Side chains at the interface of a nanobody and a DUF1934 protein

The target is a DUF1934 domain-containing protein from Veillonellaceae. Its site is a largely hydrophobic surface of strands and loops, flanked by a methionine-rich helical stretch and edged with acidic residues.

Target sequence: MLKPVVVKIHSIQQDEIGKKTEFELVSTGTAHVQGDTQYIRYDERMMSEMDGVNTLVKVFPDQSISLVRTGKIHQHHDFRKGQEEDSIYALEDGDFQLHTKVYECQVDMQDGIGTIHLEYNLSLEGMFYNYTKLTITVQEDRA

Starting nanobody: QVQLVESGGGLVQPGRSLRLSCAASGYSLSRFYNAWYRQAPGKQRELVASISRKGSTDYADSVKGRFTISRDNGKNTVYLQMNSLKPEDTAVYYCNVLPGFYWGQGTQVTVSS

Modelled complex:
């Protein structure tokens, strides 16, 4: 059963020279549980003026998550504390390589509701480095 | 090592023009998607204009016909020409090289009588 939710994204990004960018996104979506996996789906509102990036967050019982984006951006990104990986950030006119080192992946989620906190370094093509603190908060959307 | 610097903001009267610059060093801007975003007080950050690696451009409906994004490879700079400015264009403007990647504090544009 799909449960309507409000998803709040709070991000603080800091580059190599200490410049910080902070933003917040609020969107609506759905949550459901299948087996031991929780699924949260929402539209990326940062991209909404350009139409159509959908995000799926899969939450696993082992304190890890997968983030899958589709639409104008295609991306599959796994987060687990201590993990490093390369991934592809795909746009219509070409792909970019990302490298991620995850320092924190704290999951407090039950029945698709709760909070995820991530801290990670991310680099784009080995050039643009950011340290990101990301909080995803999922609440029931009670009409 | 690599840097991306926005400039050209200011205080202007309605109907006037400004040209924003996003200058890069340490890499070539033409290798990337380039975009301008803006954020007004109390609003979410929104895409204003973009230019793909192939040179294809796109604009938010609210700025079509008034704003033009361009790229000068010789100067390694992306521009946003903003004509016929309105109070609603008041915001901090940010340059980026990939959706979701932001560098720095942006440049303030204030349109006020």
């Amino acid at each position: 059963m799909l449960k309507p939710v409000v998803v709040k994204i709070h991000s603080i990004q800091q580059d190599e020279i200490g410049k910080k960018t902070e933003f917040e996104l609020v969107s609506t979506g759905t949550a459901h549980v299948q087996g031991d996996t929780q699924y949260i789906r929402y539209d990326e509102r940062m991209m909404s003026e350009m139409d159509g990036v959908n995000t799926l967050v899969k939450v696993f019982p082992d304190q890890s998550i997968s983030l899958v984006r589709t639409g104008k951006i295609h991306q599959h990104h796994d987060f687990r504390k201590g993990q490093e990986e390369d991934s592809i950030y795909a746009l219509e006119d070409g792909d970019f390589q990302l490298h991620t080192k995850v320092y924190e992946c704290q999951v407090d989620m039950q029945d698709g509701i709760g909070t995820i906190h991530l801290e990670y370094n991310l680099s784009l093509e080995g050039m643009f480095y950011n340290y990101t603190k990301l909080t995803i908060t999922v609440q029931e959307d009670r009409a | 090592q690599v840097q991306l610097v926005e400039s050209g903001g200011g205080l202007v009267q309605p109907g006037r023009s400004l040209r924003l610059s996003c200058a890069a060093s340490g890499y070539s801007l033409s290798r990337f998607y380039n975009a301008w975003y803006r954020q007004a007080p109390g609003k979410q950050r929104e895409l204003v204009a973009s230019i793909s690696r192939k040179g294809s451009t796109d604009y938010a409906d609210s700025v079509k016909g008034r704003f033009t994004i361009s790229r000068d490879n010789g100067k390694n700079t992306v521009y946003l020409q903003m004509n016929s400015l309105k109070p609603e264009d008041t915001a901090v403007y940010y340059c980026n090289v990939l959706p979701g990647f932001y560098w720095g504090q942006g440049t303030q544009v204030t349109v006020s009588s």

All structures and outcomes here come from computation, not measurement. Numbering runs sequentially along each chain, without an antibody scheme.

At the start, the binder's CDR3 lies against target Tyr89, Leu91 and Leu124. CDR1 meets target Phe96 and Phe128, while CDR2 reaches target Asp93. This design is our first running best.

Q: Should R31Y with R53N be avoided?

A: Yes, predicted binding drops. In CDR1, Tyr31 still touches target Glu125 but loses arginine's salt bridge. In CDR2, Asn53 gives up the hydrogen bonds to target Asp93, although binder Ser52 gains one. Removing two positive charges beside acidic residues may be costly, but neither replacement can be singled out.

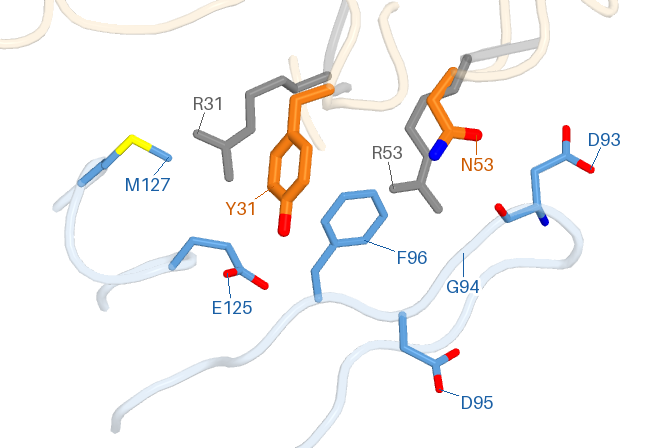
R31Y and R53N near target Glu125 and Asp93, with old side chains gray, new ones orange and target residues blue. Each close-up shows one of several predicted models, with close polar atoms joined by dashes; only those that persist from model to model count as bonds in the text.

Q: Does R53F disrupt association with the target?

A: No, modelled association is essentially unaffected. Phenylalanine rests against target Asp93 without arginine's hydrogen bonds, suggesting that those bonds are dispensable. We keep the starting design.

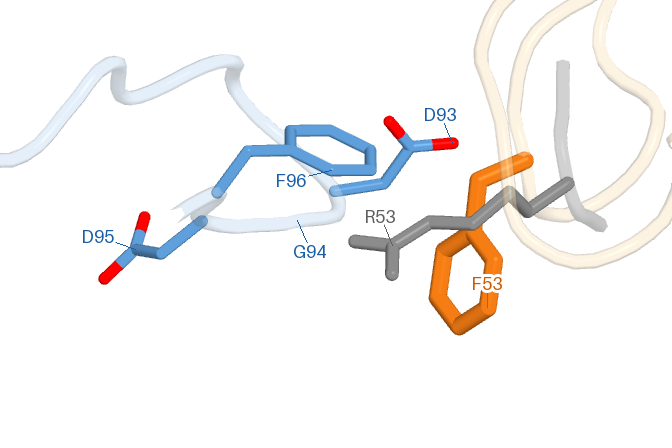
R53F beside target Asp93, Gly94 and Phe96.

Q: Would swapping the running best for the S52R mutant improve our hit?

A: No, the prediction is a lateral change, so we leave it aside. Ser52 in CDR2 only grazes target Asp93, whereas arginine leans on it and forms a salt bridge with target Glu49. The cost of ordering and desolvating a long, charged side chain may offset that gain.

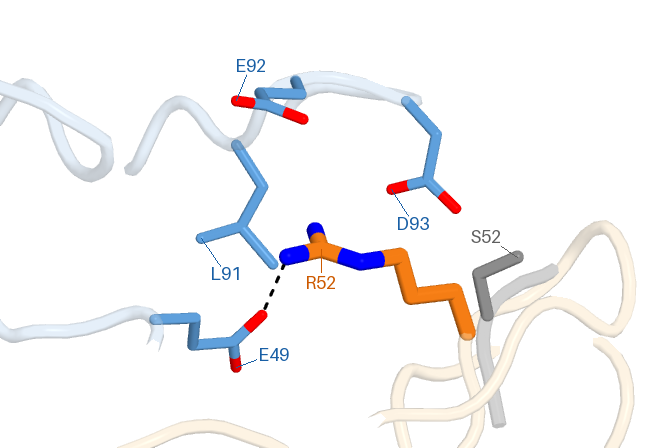
S52R near target Glu49 and Asp93.

Q: Does Y27K impair binding?

A: No, predicted binding is left intact, and the running best stands. This CDR1 position trades contact with target Phe128 for neighboring Met127. Lysine's hydrocarbon stem may partly stand in for the ring.

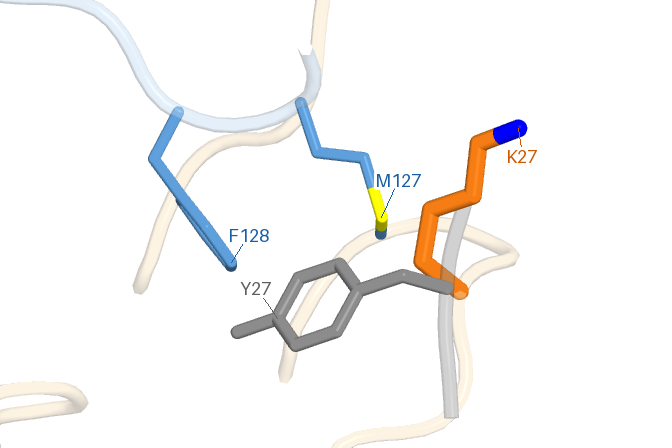
Y27K beside target Met127 and Phe128.

Q: What happens when the binder carries F32L?

A: Binding is expected to deteriorate. Phe32 in CDR1 touches target Phe96, Leu124, Met127 and Phe128, while leucine reaches only the phenylalanines. The broader ring probably fills this hydrophobic patch better.

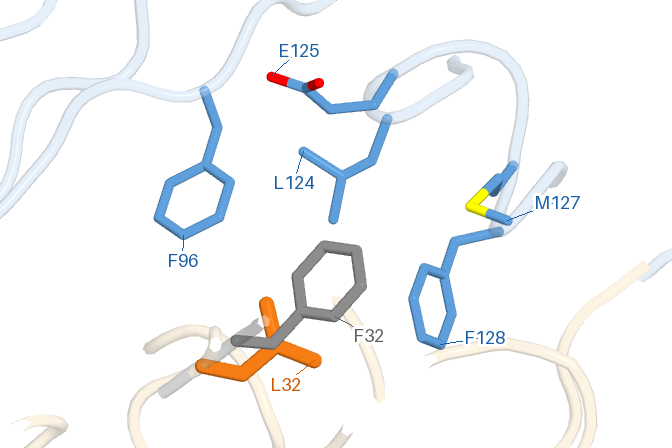
F32L among target Phe96, Leu124, Met127 and Phe128.

Q: Claim: the F101I mutant binds better than the running best. Agree or disagree?

A: Agree, it is predicted to bind better and becomes the running best. Ile101 in CDR3 keeps the contacts with target Leu122 and Leu124, adds target Tyr89 and Leu98, and makes a backbone hydrogen bond to target Asn130. The compact, branched side chain may let the loop settle more snugly.

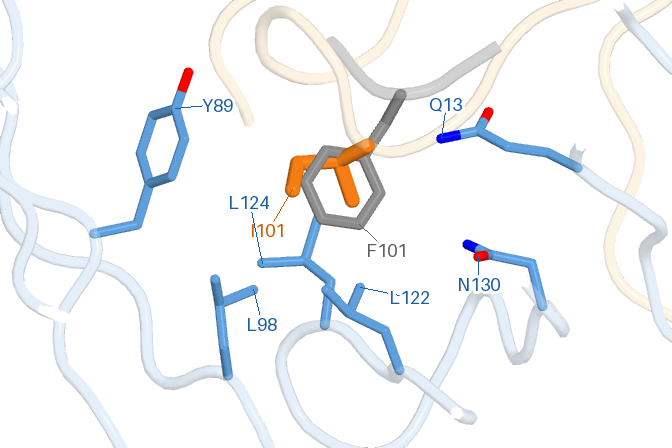
F101I among target Tyr89, Leu98, Leu122, Leu124 and Asn130.

Q: Should we avoid R53K with P99Y?

A: No, the pair boosts predicted binding, and both replacements carry forward. Lys53 loses arginine's hydrogen bonds and only brushes target Asp93. In CDR3, Tyr99 keeps proline's contact with target Ile73 and trades Met47 and Tyr89 for Lys72 and Leu91. The backbone hydrogen bond to target Tyr89 passes to binder Leu98. A larger ring and a freer backbone may help, though neither replacement is tested alone.

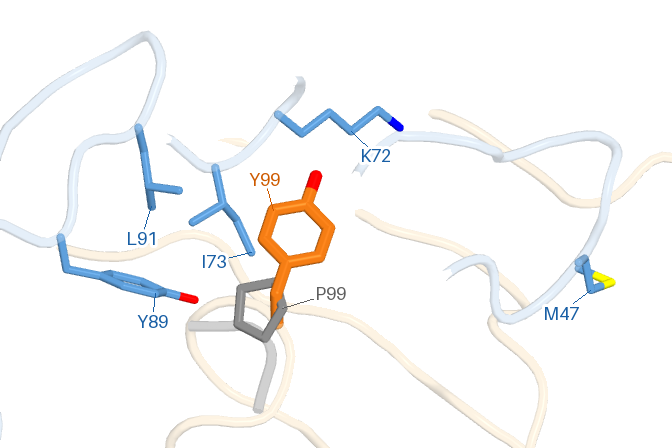
P99Y near target Met47, Lys72, Ile73 and Leu91.

Q: Does Y27L disrupt the association?

A: Yes, predicted association suffers badly. Binder Tyr27 lies against target Phe128, and the mutant cannot be placed reliably on the target. Lysine is tolerated here in the starting design, so the ring is not always required, and the contacts leave the difference unexplained.

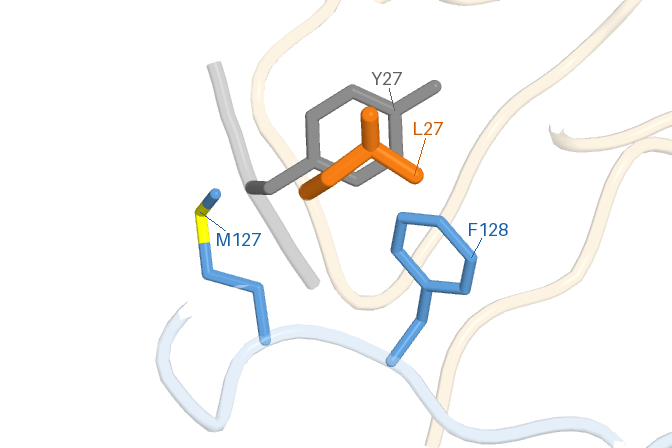
Y27L beside target Met127 and Phe128.

Q: Would trading the running best for the D58E mutant be an improvement?

A: No, it is computed to be about equal and is not kept. The longer CDR2 side chain stays on target Met50 and adds a salt bridge to target Lys72. Again, an extra charge pair brings no evident benefit.

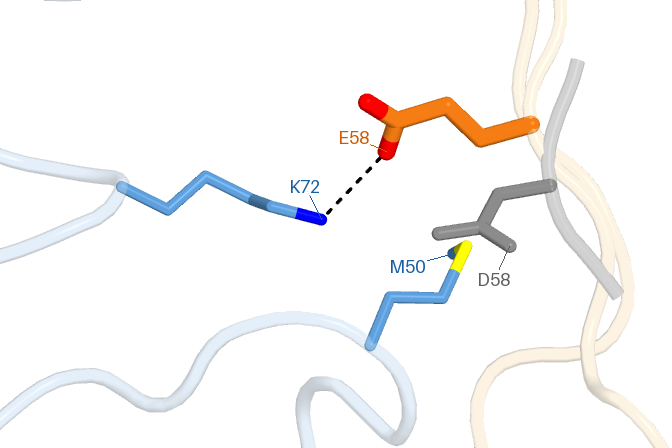
D58E near target Met50 and Lys72.

Q: Does S52R with Y102H impair binding?

A: Yes, modelled binding is severely impaired. Binder Arg52 pairs with target Glu49 and Glu92 but approaches the target's positive Lys72. Tyr102 in CDR3 by now touches target Phe128 and hydrogen-bonds to target Asp15, and histidine keeps only the Phe128 contact. Since S52R alone is neutral in the starting design, suspicion falls on Y102H, without proof.

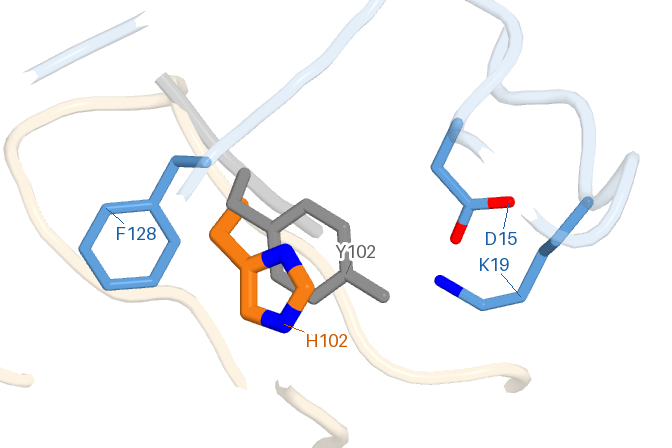
Y102H near target Asp15, Lys19 and Phe128.

Q: What happens to binding with Y33D and K54H?

A: It is predicted to improve, and this mutant becomes the running best. In CDR2, His54 settles against target Asp93, where lysine has no lasting contact. In CDR1, Tyr33 by now hardly reaches that same residue, and aspartate puts a like charge near it, normally a penalty. Binder Phe32 also regains target Leu124. Better packing may outweigh the repulsion, but the credit belongs to the pair.

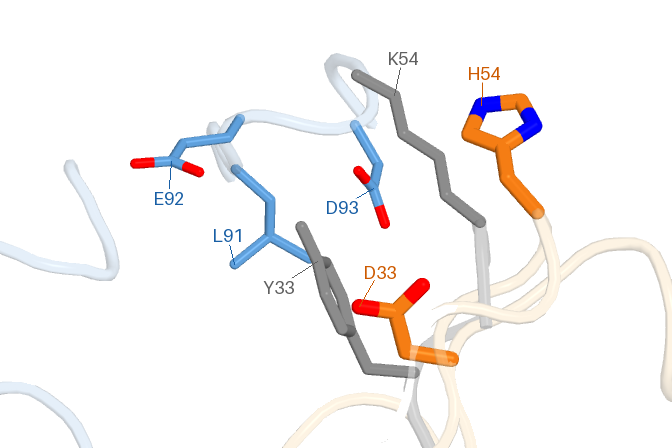
Y33D and K54H near target Leu91, Glu92 and Asp93.

Q: Claim: V97F with L98H beats the running best. Agree or disagree?

A: Disagree; predicted binding is far worse, and no dependable bound arrangement emerges. In the running best, Val97 of CDR3 touches target Phe128, and binder Leu98 touches target Phe96 and Leu124. Added bulk or polarity could each spoil that fit.

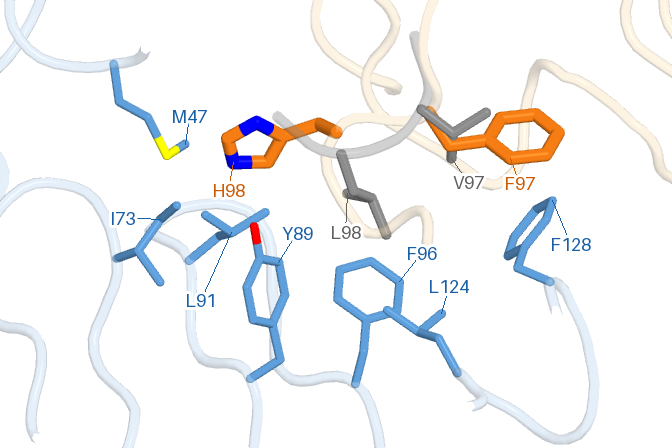
V97F and L98H laid onto the earlier design's pose, near target Tyr89, Phe96, Leu124 and Phe128.

Q: Is L98R a replacement to avoid?

A: Yes, computed binding drops steeply. Arginine leaves target Phe96 and Leu124, loses the backbone hydrogen bond to target Tyr89, and forms a salt bridge with target Glu49 instead. That charge pair apparently cannot make up for leucine's fit in the hydrophobic patch.

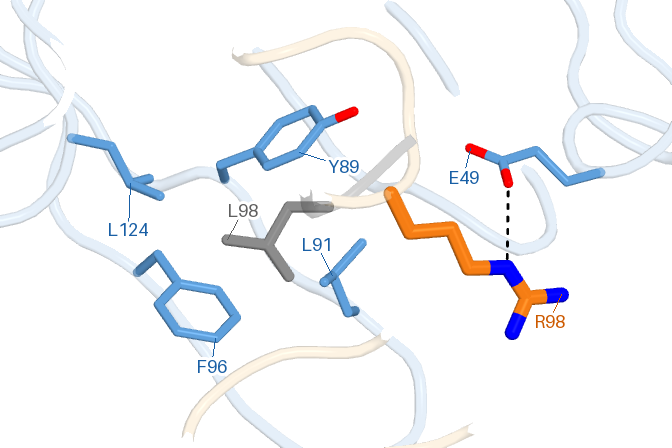
L98R near target Glu49, Tyr89, Phe96 and Leu124.

Q: Do R31S and I101F together disrupt association?

A: Yes, the prediction is a major disruption. Binder Arg31 by now only skims the target, as does serine. Phe101 still finds hydrophobic partners but loses target Tyr89 and the backbone hydrogen bond to target Asn130. Because I101F reverses an earlier gain, it is the likelier cause.

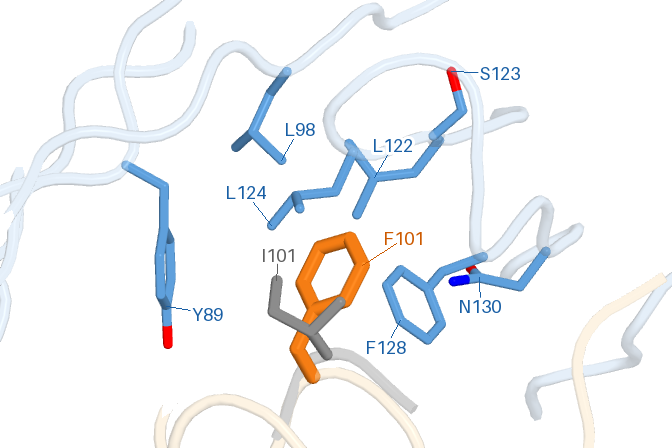
I101F among target Tyr89, Leu122, Leu124 and Asn130.

Q: Would a mutant carrying Y99K and Y102F improve our hit?

A: No, it is a large predicted setback, with no trustworthy placement on the target. Binder Tyr99 now rests on target Met47 and Leu91, unpromising neighbors for a charge. Phenylalanine at binder position 102 lacks the hydroxyl that presumably bonds to target Asp15. Either replacement, or both, could be responsible.

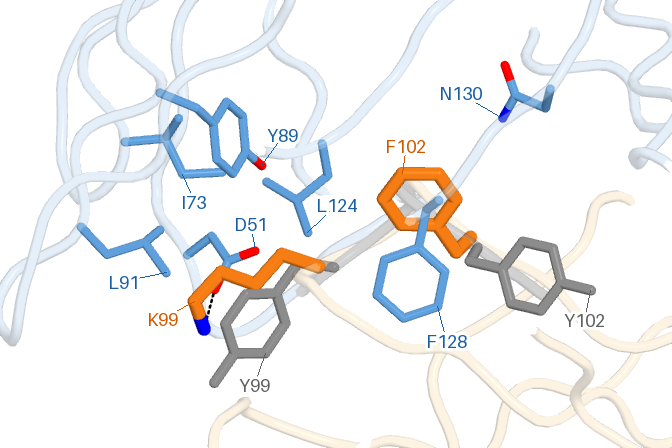
Y99K and Y102F with target Ile73, Tyr89, Leu91 and Phe128.

Q: Is binding impaired by Y27V with L98F?

A: Yes, it is expected to be far weaker, and the mutant's position is uncertain. Valine removes the CDR1 ring lying on target Phe128, while phenylalanine may crowd target Phe96 and Leu124. We cannot separate the two effects.

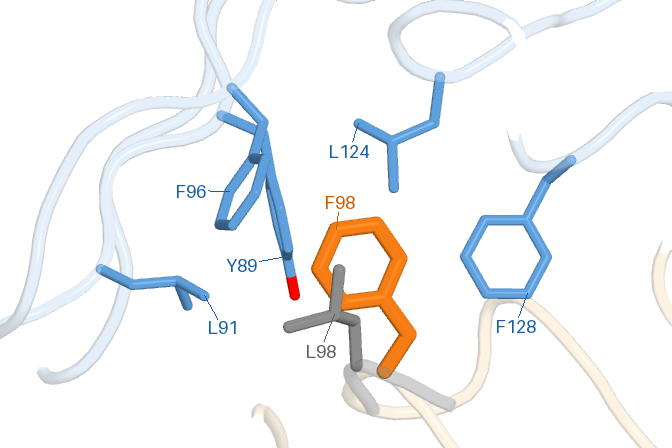
L98F near target Tyr89, Phe96 and Leu124.

Q: What becomes of binding when the binder carries H54N and Y99V?

A: It is predicted to deteriorate sharply. Binder Asn54 scarcely reaches target Asp93, which histidine presses against, and binder Val99 keeps target Met47 but loses Leu91. Both smaller side chains give up packing, so both may contribute.

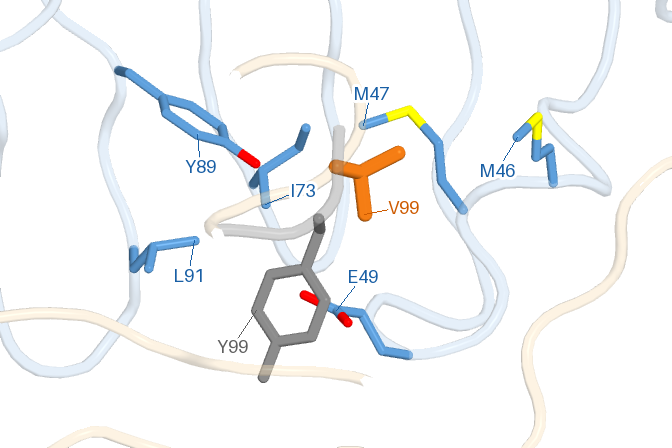
Y99V near target Met47, Ile73 and Leu91.

The best design overall carries Y33D, R53K, K54H, P99Y and F101I. It is predicted to bind far better than the start, and its interface is modelled with confidence.

Final nanobody: QVQLVESGGGLVQPGRSLRLSCAASGYSLSRFDNAWYRQAPGKQRELVASISKHGSTDYADSVKGRFTISRDNGKNTVYLQMNSLKPEDTAVYYCNVLYGIYWGQGTQVTVSS

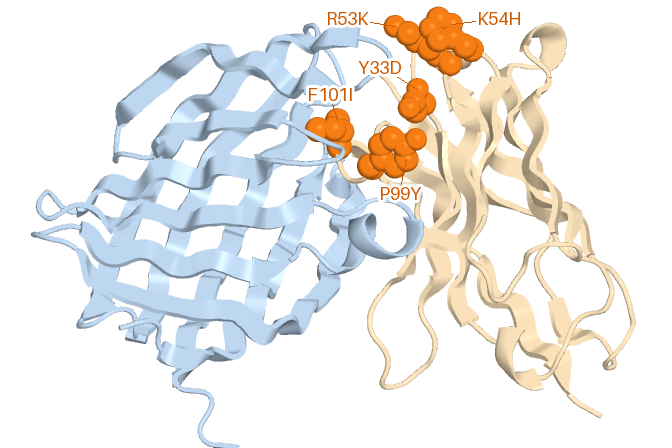
The final complex, with the target pale blue, the binder pale orange and side chains that differ from the start as orange spheres.

What, then, does this target want? The predictions favor a CDR3 whose hydrophobic side chains fit closely: leucine at 98 against target Phe96 and Leu124, and isoleucine rather than phenylalanine at 101 against target Tyr89 and Leu124. In CDR1 they favor phenylalanine at 32 and, in the improved designs, keeping tyrosine at 27 on target Phe128.

On evidence from paired replacements only, they also favor tyrosine at binder position 99 against target Met47 and Leu91, tyrosine at 102 bonding to target Asp15, and histidine at 54 beside target Asp93. The binder's framework residues Tyr37, Leu47 and Trp103 cover target Met46 and Met50, though no mutant tests them.

The predictions argue against putting charge or extra bulk at binder position 98, and against trimming the aromatic side chains that lie on the hydrophobic patch. Added salt bridges at the edge of the site bring no predicted gain, so hydrophobic packing should not be traded for them.